Minibinder variants against a Veillonella carbonic anhydrase

The starting design is a 65-residue minibinder that rests its first and third helices against a largely hydrophobic patch on a carbonic anhydrase from Veillonella.

Target sequence: MRYLMIDIKKIIETNKEYVKNHPELPKAGLTSHPTKKMGIVTCMDTRLVCMLEEALGFNRGEIIVIKTAGNSVTQPIDNIVQSLLVATYGMGIEDVLVIGHENCGMIDFSATTFMESMKEKGISEDAIRMIEPGLIDWMDRFHISEDNVIYTVNFLRNHPLFPKGMGFYGGMMDPDTGEFRYIEI

Starting design: NSQYDIMFEVLKLVAKLLDEGDSPATIKRKVAQLLRDNGVADEPDFVREVESTVDFLIWIISLGQ

Structure prediction before any mutation:
């Protein structure tokens, strides 16, 4: 099998130059507490990297960002919920904006095509069978659309562990243009 | 009652008990009773998941006090 390695040397060199050219960063006085008291839950889609924060006017130290495949909640306390609890009680956020996006790459996947890709990459049928029920529920429902944003916002609003008065909002971003559309929920 | 639904009942119970100022020991005891009442106390993987969740919740919610 062909095997690819990341260019660690280039990453280290890029980082050294960056730090050298940004002596102001440690002087900003930032902490782990986001100054806008706001968290973003969004997709890991590569087209959103850097662009989402810039297009919405968020700067270093202002927000917390949580990125997952499809920005979906699936369990009463999963990684998104746990991350938001830490951000709420440990980092002082008061509002959450859930941002889905148009033209999500997962729209082209079903649970079937995902499992076929796993088989093609050498994953055993026993391992695939173990995850299949959860995968079907997640991949084939609404995790890739505006409906998923609405579901997620309502799930978080009704969750028993967030304080009263905490704000939960939803929106959609076009990953090709950066256009943001607020969803009233 | 599915494990999904029972986990939400656990979360509601923990939220209520933390708001009342109950001790971690009292919270854990009452959660154990909730699991027994729902017939899932003999499911060791689920019990371990619930116990780990309760420990996390006691810790993280106390940070916001």
């Amino acid at each position: 099998m062909r095997y690819l390695m990341i260019d660690i040397k280039k990453i280290i060199e890029t980082n050294k130059e960056y730090v050298k050219n940004h002596p102001e960063l440690p002087k900003a006085g930032l902490t782990s507490h986001p100054t806008k008291k706001m968290g973003i839950v969004t997709c890991m889609d590569t087209r959103l990297v850097c662009m989402l924060e810039e297009a919405l006017g968020f700067n270093r130290g202002e927000i917390i960002v949580i990125k997952t495949a499809g920005n979906s909640v699936t369990q009463p306390i999963d990684n998104i919920v746990q991350s938001l609890l830490v951000a709420t009680y440990g980092m002082g956020i008061e509002d959450v904006l859930v941002i889905g996006h148009e033209n999500c790459g997962m729209i082209d996947f079903s649970a079937t095509t995902f499992m076929e890709s796993m088989k093609e990459k050498g994953i055993s049928e026993d391992a695939i069978r173990m995850i299949e029920p959860g995968l079907i529920d997640w991949m084939d429902r609404f995790h890739i659309s505006e409906d998923n944003v609405i579901y997620t916002v309502n799930f978080l609003r009704n969750h028993p562990l967030f304080p009263k008065g905490m704000g939960f909002y939803g929106g959609m971003m076009d990953p090709d243009t950066g256009e943001f559309r607020y969803i009233e929920i | 009652n599915s494990q999904y639904d029972i986990m939400f009942e656990v979360l509601k119970l923990v939220a209520k008990l933390l708001d009342e100022g109950d001790s971690p020991a009292t919270i854990k005891r009452k959660v154990a009773q909730l699991l027994r009442d729902n017939g899932v106390a003999d499911e060791p993987d689920f019990v371990r998941e619930v116990e780990s969740t309760v420990d996390f919740l006691i810790w993280i919610i106390s940070l916001g006090q």

Binder helix 1 lies mainly across target loops, meeting Q75, P76 and I77 in one and P160 and L161 in another, along with the helical residue F155. Binder helix 3 shares target I77 and L161, then follows a target helix past Q82, L85, V86, Y89 and G90. All structures and changes in binding described here are computed predictions, with no measurement to confirm them. Each design adds one mutation to the current lead, which at first is the starting design.

1. G64Q adds a side chain at the end of binder helix 3, where glycine makes a backbone hydrogen bond to the backbone of target Y89. In the prediction, the change seems to do nothing. The glutamine rests against Y89, but the hydrogen bond is no longer seen, so one interaction may simply replace another. The starting design remains the lead.

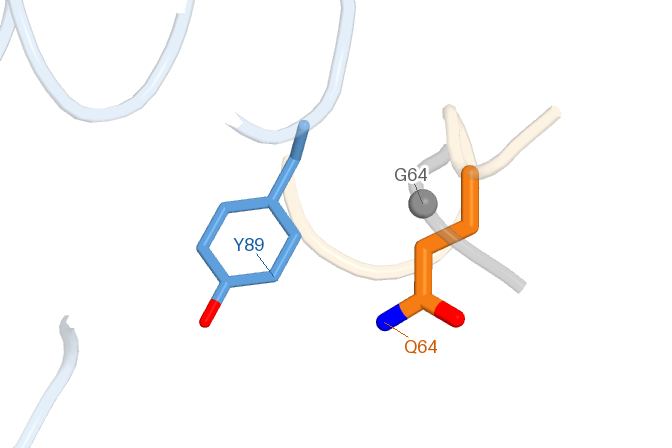
G64Q beside target Y89, with the old side chain in gray, the new one in orange and target residues in blue. Only one of the repeated predictions is pictured each time, with dashes for its possible hydrogen bonds; only those that persist from model to model count as bonds in the text.

2. L63V shortens a helix 3 leucine that touches target G90. Per the model, it probably leaves recognition of the target intact. The valine only grazes target Y89 and G90, while binder F56 picks up target L85. The leucine's contact may be worth little, or the gain may offset its loss. The mutation is not kept.

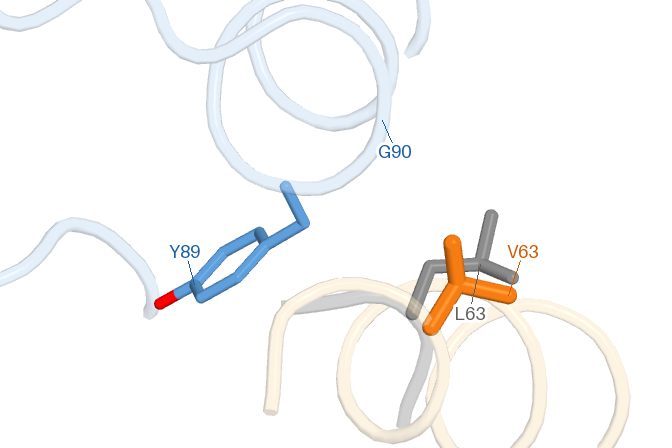
L63V shown with target Y89 and G90.

3. L57M replaces a helix 3 leucine lying against target I77 and L161. The variant is predicted to associate less readily than the current lead. Methionine keeps L161 but loses I77. It is also hydrophobic, so the likely difficulty is shape: a longer, more flexible chain may settle poorly between these loops. Leucine stays.

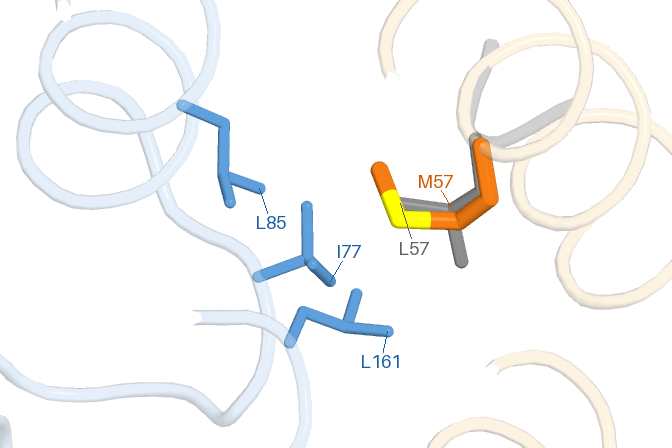
L57M among target I77, L85 and L161.

4. L11W puts the largest side chain in place of a helix 1 leucine that bridges target P76 and L161. Computed binding is far weaker than that of the current lead. The model cannot place this binder reliably, so there are no new contacts to interpret. The indole ring may be too bulky for the space between the target loops, and the mutation is dropped.

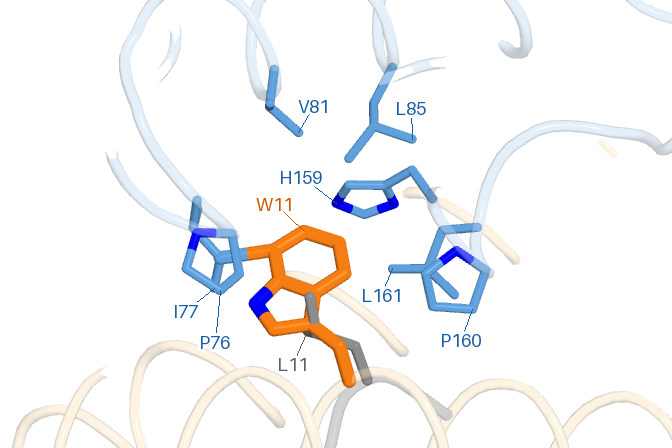
L11W with target P76, I77, L85, P160 and L161 among the residues drawn.

5. A15K lengthens a helix 1 alanine that only just reaches target P160 and L161. For the binder carrying it, predicted association is favored over the current lead. The lysine makes full contact with L161. Its methylene groups probably cover hydrophobic surface that alanine leaves open, while its charged tip can stay in water. This design becomes the lead.

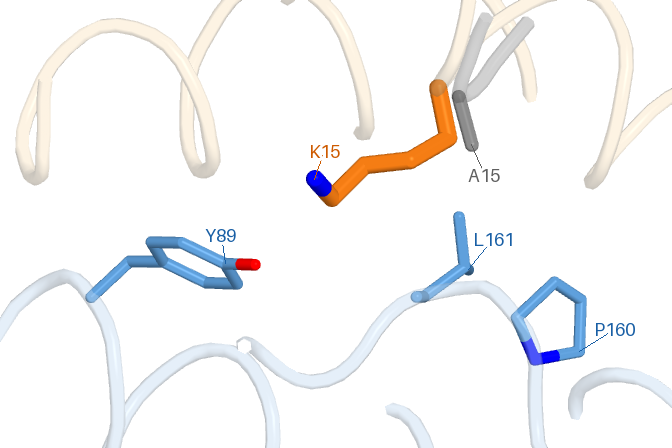
A15K near target Y89, P160 and L161.

6. F8Y adds a hydroxyl to a helix 1 ring that, in the current lead, touches target P76, F155, H159 and P160. The mutation is expected to make the binder less potent at binding the target. Tyrosine keeps both prolines and forms a hydrogen bond to the backbone of target N158, but loses F155 and H159. The polar bond apparently does not repay the lost contact with those rings. Phenylalanine stays.

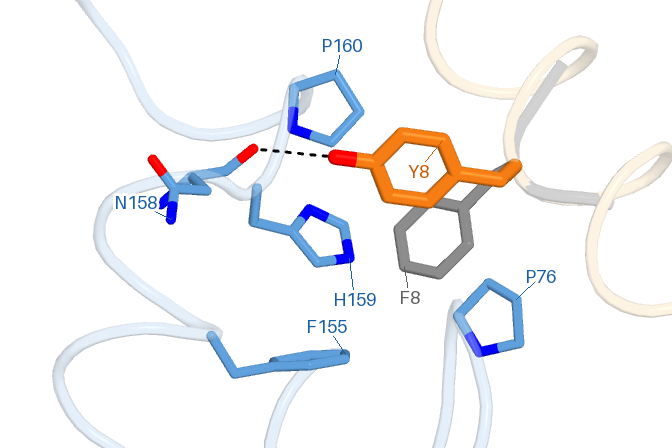
F8Y with target P76, F155, N158, H159 and P160.

7. L11Y places a polar aromatic residue where the helix 1 leucine spans target P76 and L161. The change seems to hurt predicted binding badly. Tyrosine keeps both partners, adds target I77 and H159, and hydrogen-bonds to the I77 backbone, yet binder T53 and F56 both lose I77. The ring probably makes room for itself at the expense of helix 3, consistent with the tryptophan result. The lead keeps L11.

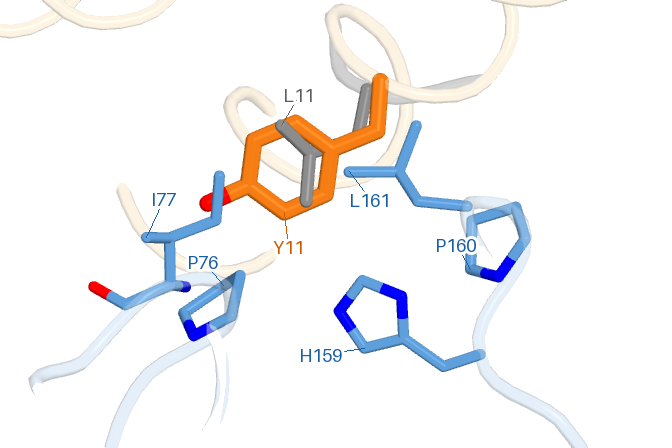
L11Y among target P76, I77, H159, P160 and L161.

8. L63A trims a helix 3 leucine that, in the current lead, merely brushes target Y89. According to the model, recognition of the target is probably unchanged. Alanine brushes Y89 too, and binder I60 gains contact with that tyrosine. Together with L63V, this suggests that position 63 has little need of a large side chain. The lead is unchanged.

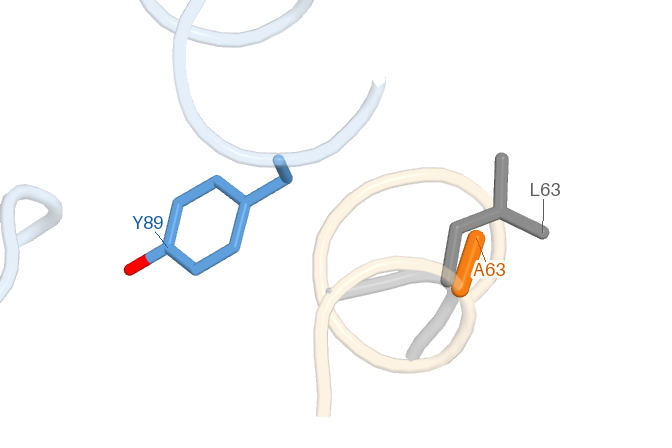
L63A beside target Y89.

9. F8L removes the helix 1 aromatic ring that meets target P76, F155, H159 and P160. This variant associates less readily than the current lead in the prediction, and is set aside. Leucine reaches only P76. Since tyrosine also falls short, the site seems to prefer a flat, wholly nonpolar ring broad enough to span both loops.

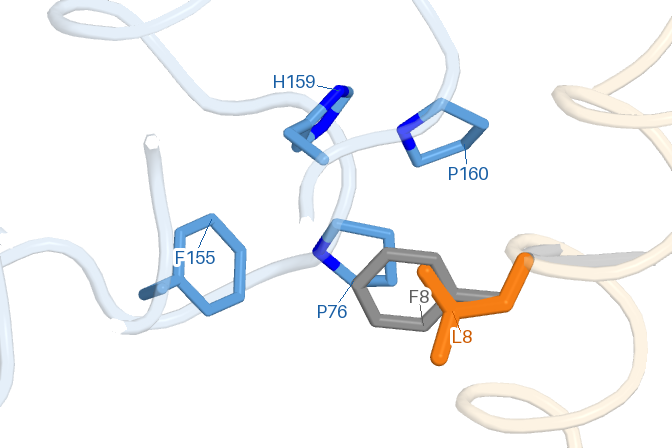
F8L with target P76, F155, H159 and P160.

10. I60V takes one carbon from a helix 3 isoleucine seated on target L85 and V86. Modelled binding is stronger than that of the current lead. Valine holds the same partners, while binder W59 gains target V86 and binder L63 closes onto target Y89. The smaller residue may let helix 3 sit closer to the target helix. I60V is carried forward alongside A15K.

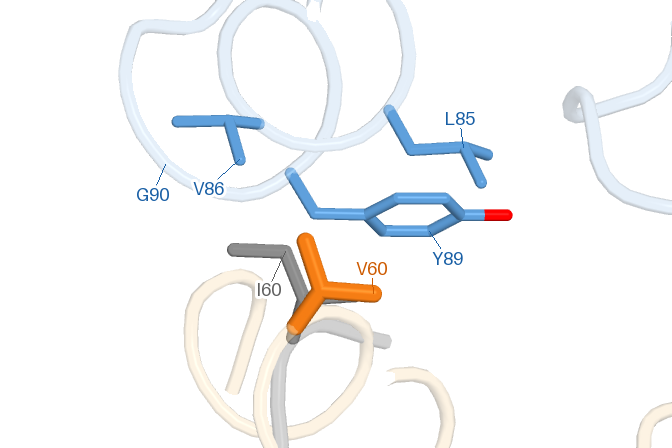
I60V facing target L85, V86, Y89 and G90.

11. Y4V shrinks a tyrosine near the start of helix 1 that lies over target Q75 and P76. With this mutation, predicted association is disfavored relative to the current lead. Valine retains only P76. Farther away, binder M7 and F56 lose target I77, and binder F8 loses target H159, so a long side chain here may help steady the whole binder. Tyrosine is retained.

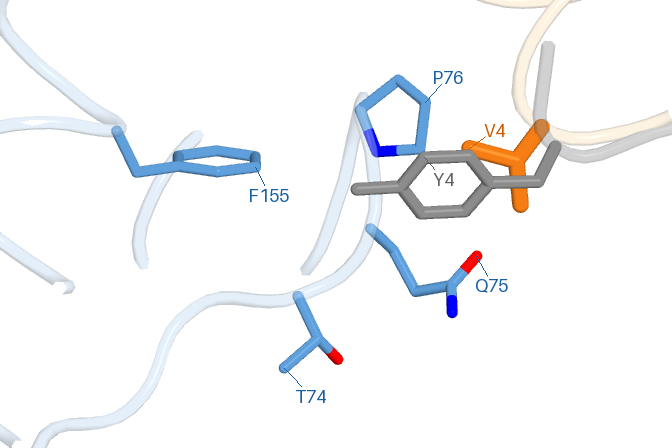
Y4V near target T74, Q75, P76 and F155.

12. G64E puts an acidic residue at the end of helix 3, where glycine is hydrogen-bonded to target Y89, backbone to backbone. It leaves the binder neither more nor less potent in computed binding. Glutamate preserves the bond and also leans on Y89. As with glutamine, the added contact seems to count for little, perhaps because it lies at the rim of the interface. It is not adopted.

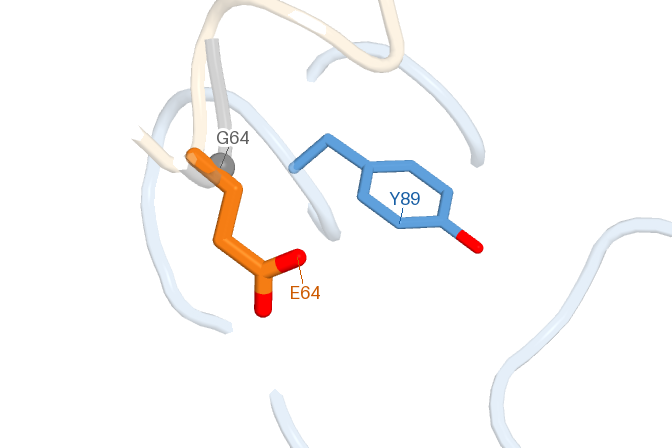
G64E beside target Y89.

13. V60Y introduces a large ring where the helix 3 valine meets target L85 and V86. In the model, the change seems to hurt a great deal. Tyrosine touches V86 but not L85, binder W59 loses target V86, and binder L63 loses target Y89. This undoes the gains seen with I60V and suggests that bulk here props the helices apart. Valine stays.

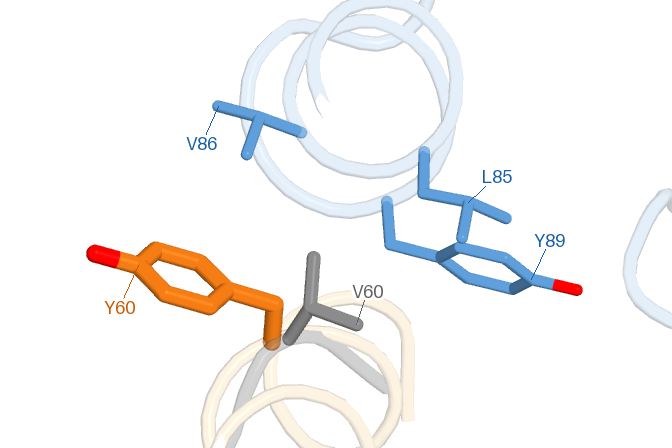
V60Y facing target L85, V86 and Y89.

14. T53L swaps a small, polar helix 3 residue touching target I77 for a larger hydrophobic one. Per the model, it probably impairs recognition of the target. Leucine still touches I77, but binder F56 no longer does, and binder F8 and W59 lose target H159 and V86, respectively. The extra volume likely shifts the binder enough to outweigh any hydrophobic benefit. The lead keeps threonine.

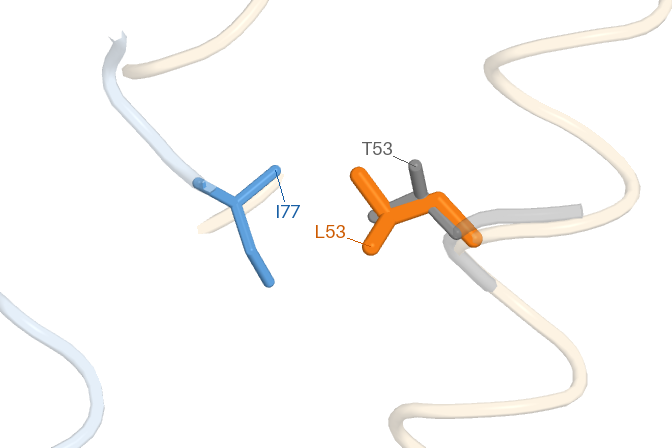
T53L next to target I77.

15. L57V shortens a helix 3 leucine whose partner in the current lead is target L161. The variant is predicted to associate more readily than that lead. Valine keeps L161 and binder M7 loses target I77, so the contacts do not explain the gain. Read with L57M, the result suggests that a compact side chain fits best here. L57V joins A15K+I60V in the lead.

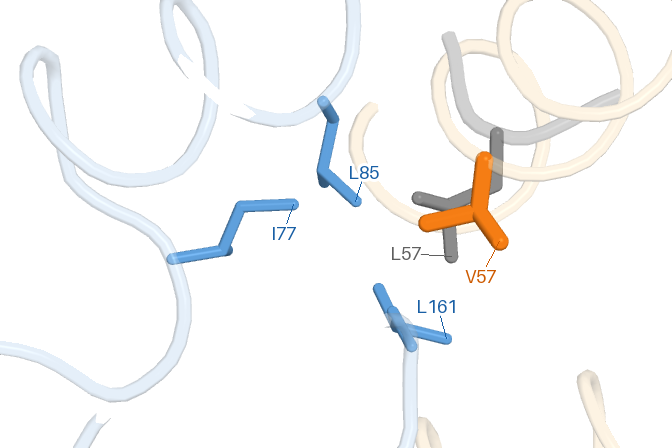
L57V among target I77, L85 and L161.

16. K12R exchanges one basic residue for another where helix 1 rests on target P160. Predicted binding is on par with that of the current lead. Arginine makes the same contact, probably because either residue offers the proline ring a similar aliphatic stem. Lysine stays.

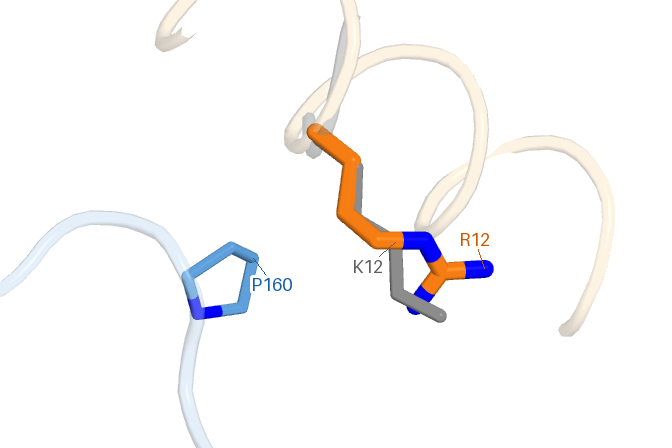
K12R next to target P160.

17. F56W enlarges a helix 3 ring that covers target I77, Q82 and V86. For this binder, computed association about matches the current lead. Tryptophan keeps Q82 and V86 and trades I77 for target L85, while binder W59 loses V86. The site appears to accept either ring, with gains and losses roughly cancelling. The mutation is not carried forward.

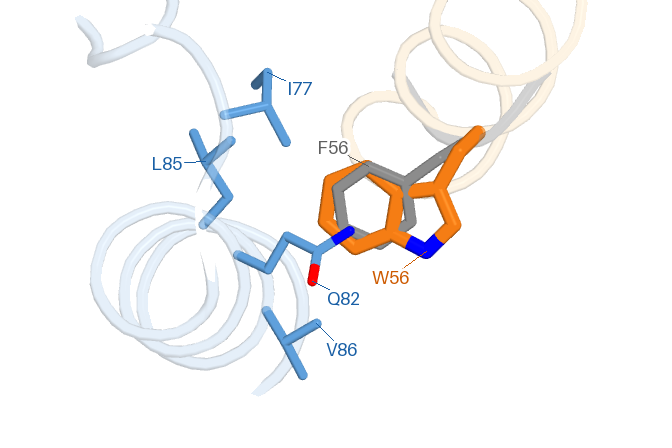
F56W with target I77, Q82, L85 and V86.

18. Y4R puts a long, charged side chain in place of the helix 1 tyrosine over target Q75 and P76. It is expected to make the binder neither more nor less potent. Arginine touches P76 and hydrogen-bonds to the backbone of target T74, while binder F8 loses target H159 and binder F56 loses target V86. The new bond may provide compensation that valine cannot. The lead keeps tyrosine.

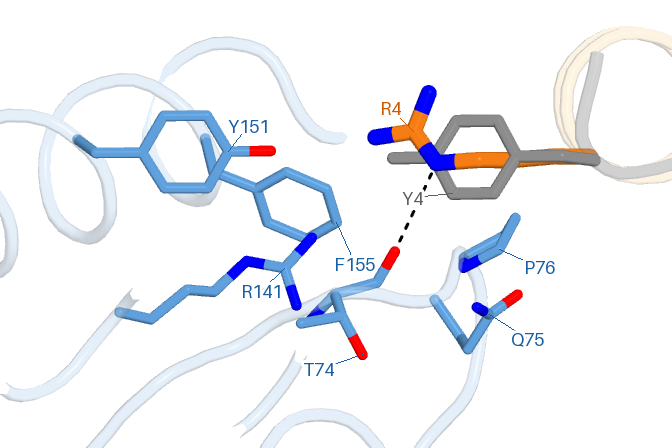
Y4R with target T74, Q75, P76, R141, Y151 and F155.

The best design of the series is A15K+L57V+I60V. It is predicted to bind far better than the starting design, and its interface is modelled with confidence.

Final design: NSQYDIMFEVLKLVKKLLDEGDSPATIKRKVAQLLRDNGVADEPDFVREVESTVDFVIWVISLGQ

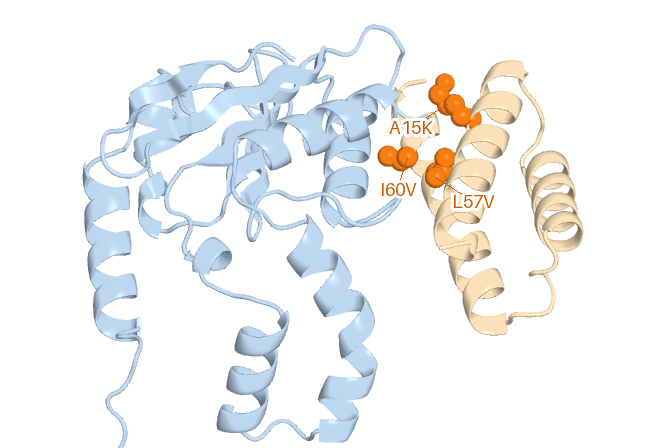
The whole final complex, with the target in pale blue, the binder in pale orange and the side chains of A15K+L57V+I60V as orange spheres.

Against this target, the predictions favor closely sized nonpolar side chains over added bulk. On binder helix 1, F8 and L11 bridge the target loops around P76 and P160. Position 8 does best with phenylalanine, and position 11 strongly prefers leucine to tyrosine or tryptophan. Around them, reach appears useful: tyrosine or arginine at position 4 for the target's P76 loop, lysine or arginine at 12 for target P160, and lysine at 15 for target L161.

On binder helix 3, the predictions favor small, branched residues: threonine at 53 against target I77, valine at 57 against target L161, and valine at 60 against target L85 and V86. Position 56 takes phenylalanine or tryptophan, and positions 63 and 64 are indifferent to the substitutions tried. Binder M7, W59 and I61 also touch the target, but their preferences are untested.

The largest predicted penalties come from big rings at binder positions 11 and 60. Also best avoided are leucine at 53, methionine at 57, valine at 4, and tyrosine or leucine at 8. A new contact or hydrogen bond should be weighed against what the rest of the interface gives up, since a side chain can touch more of this target while the binder as a whole is predicted to hold it less well.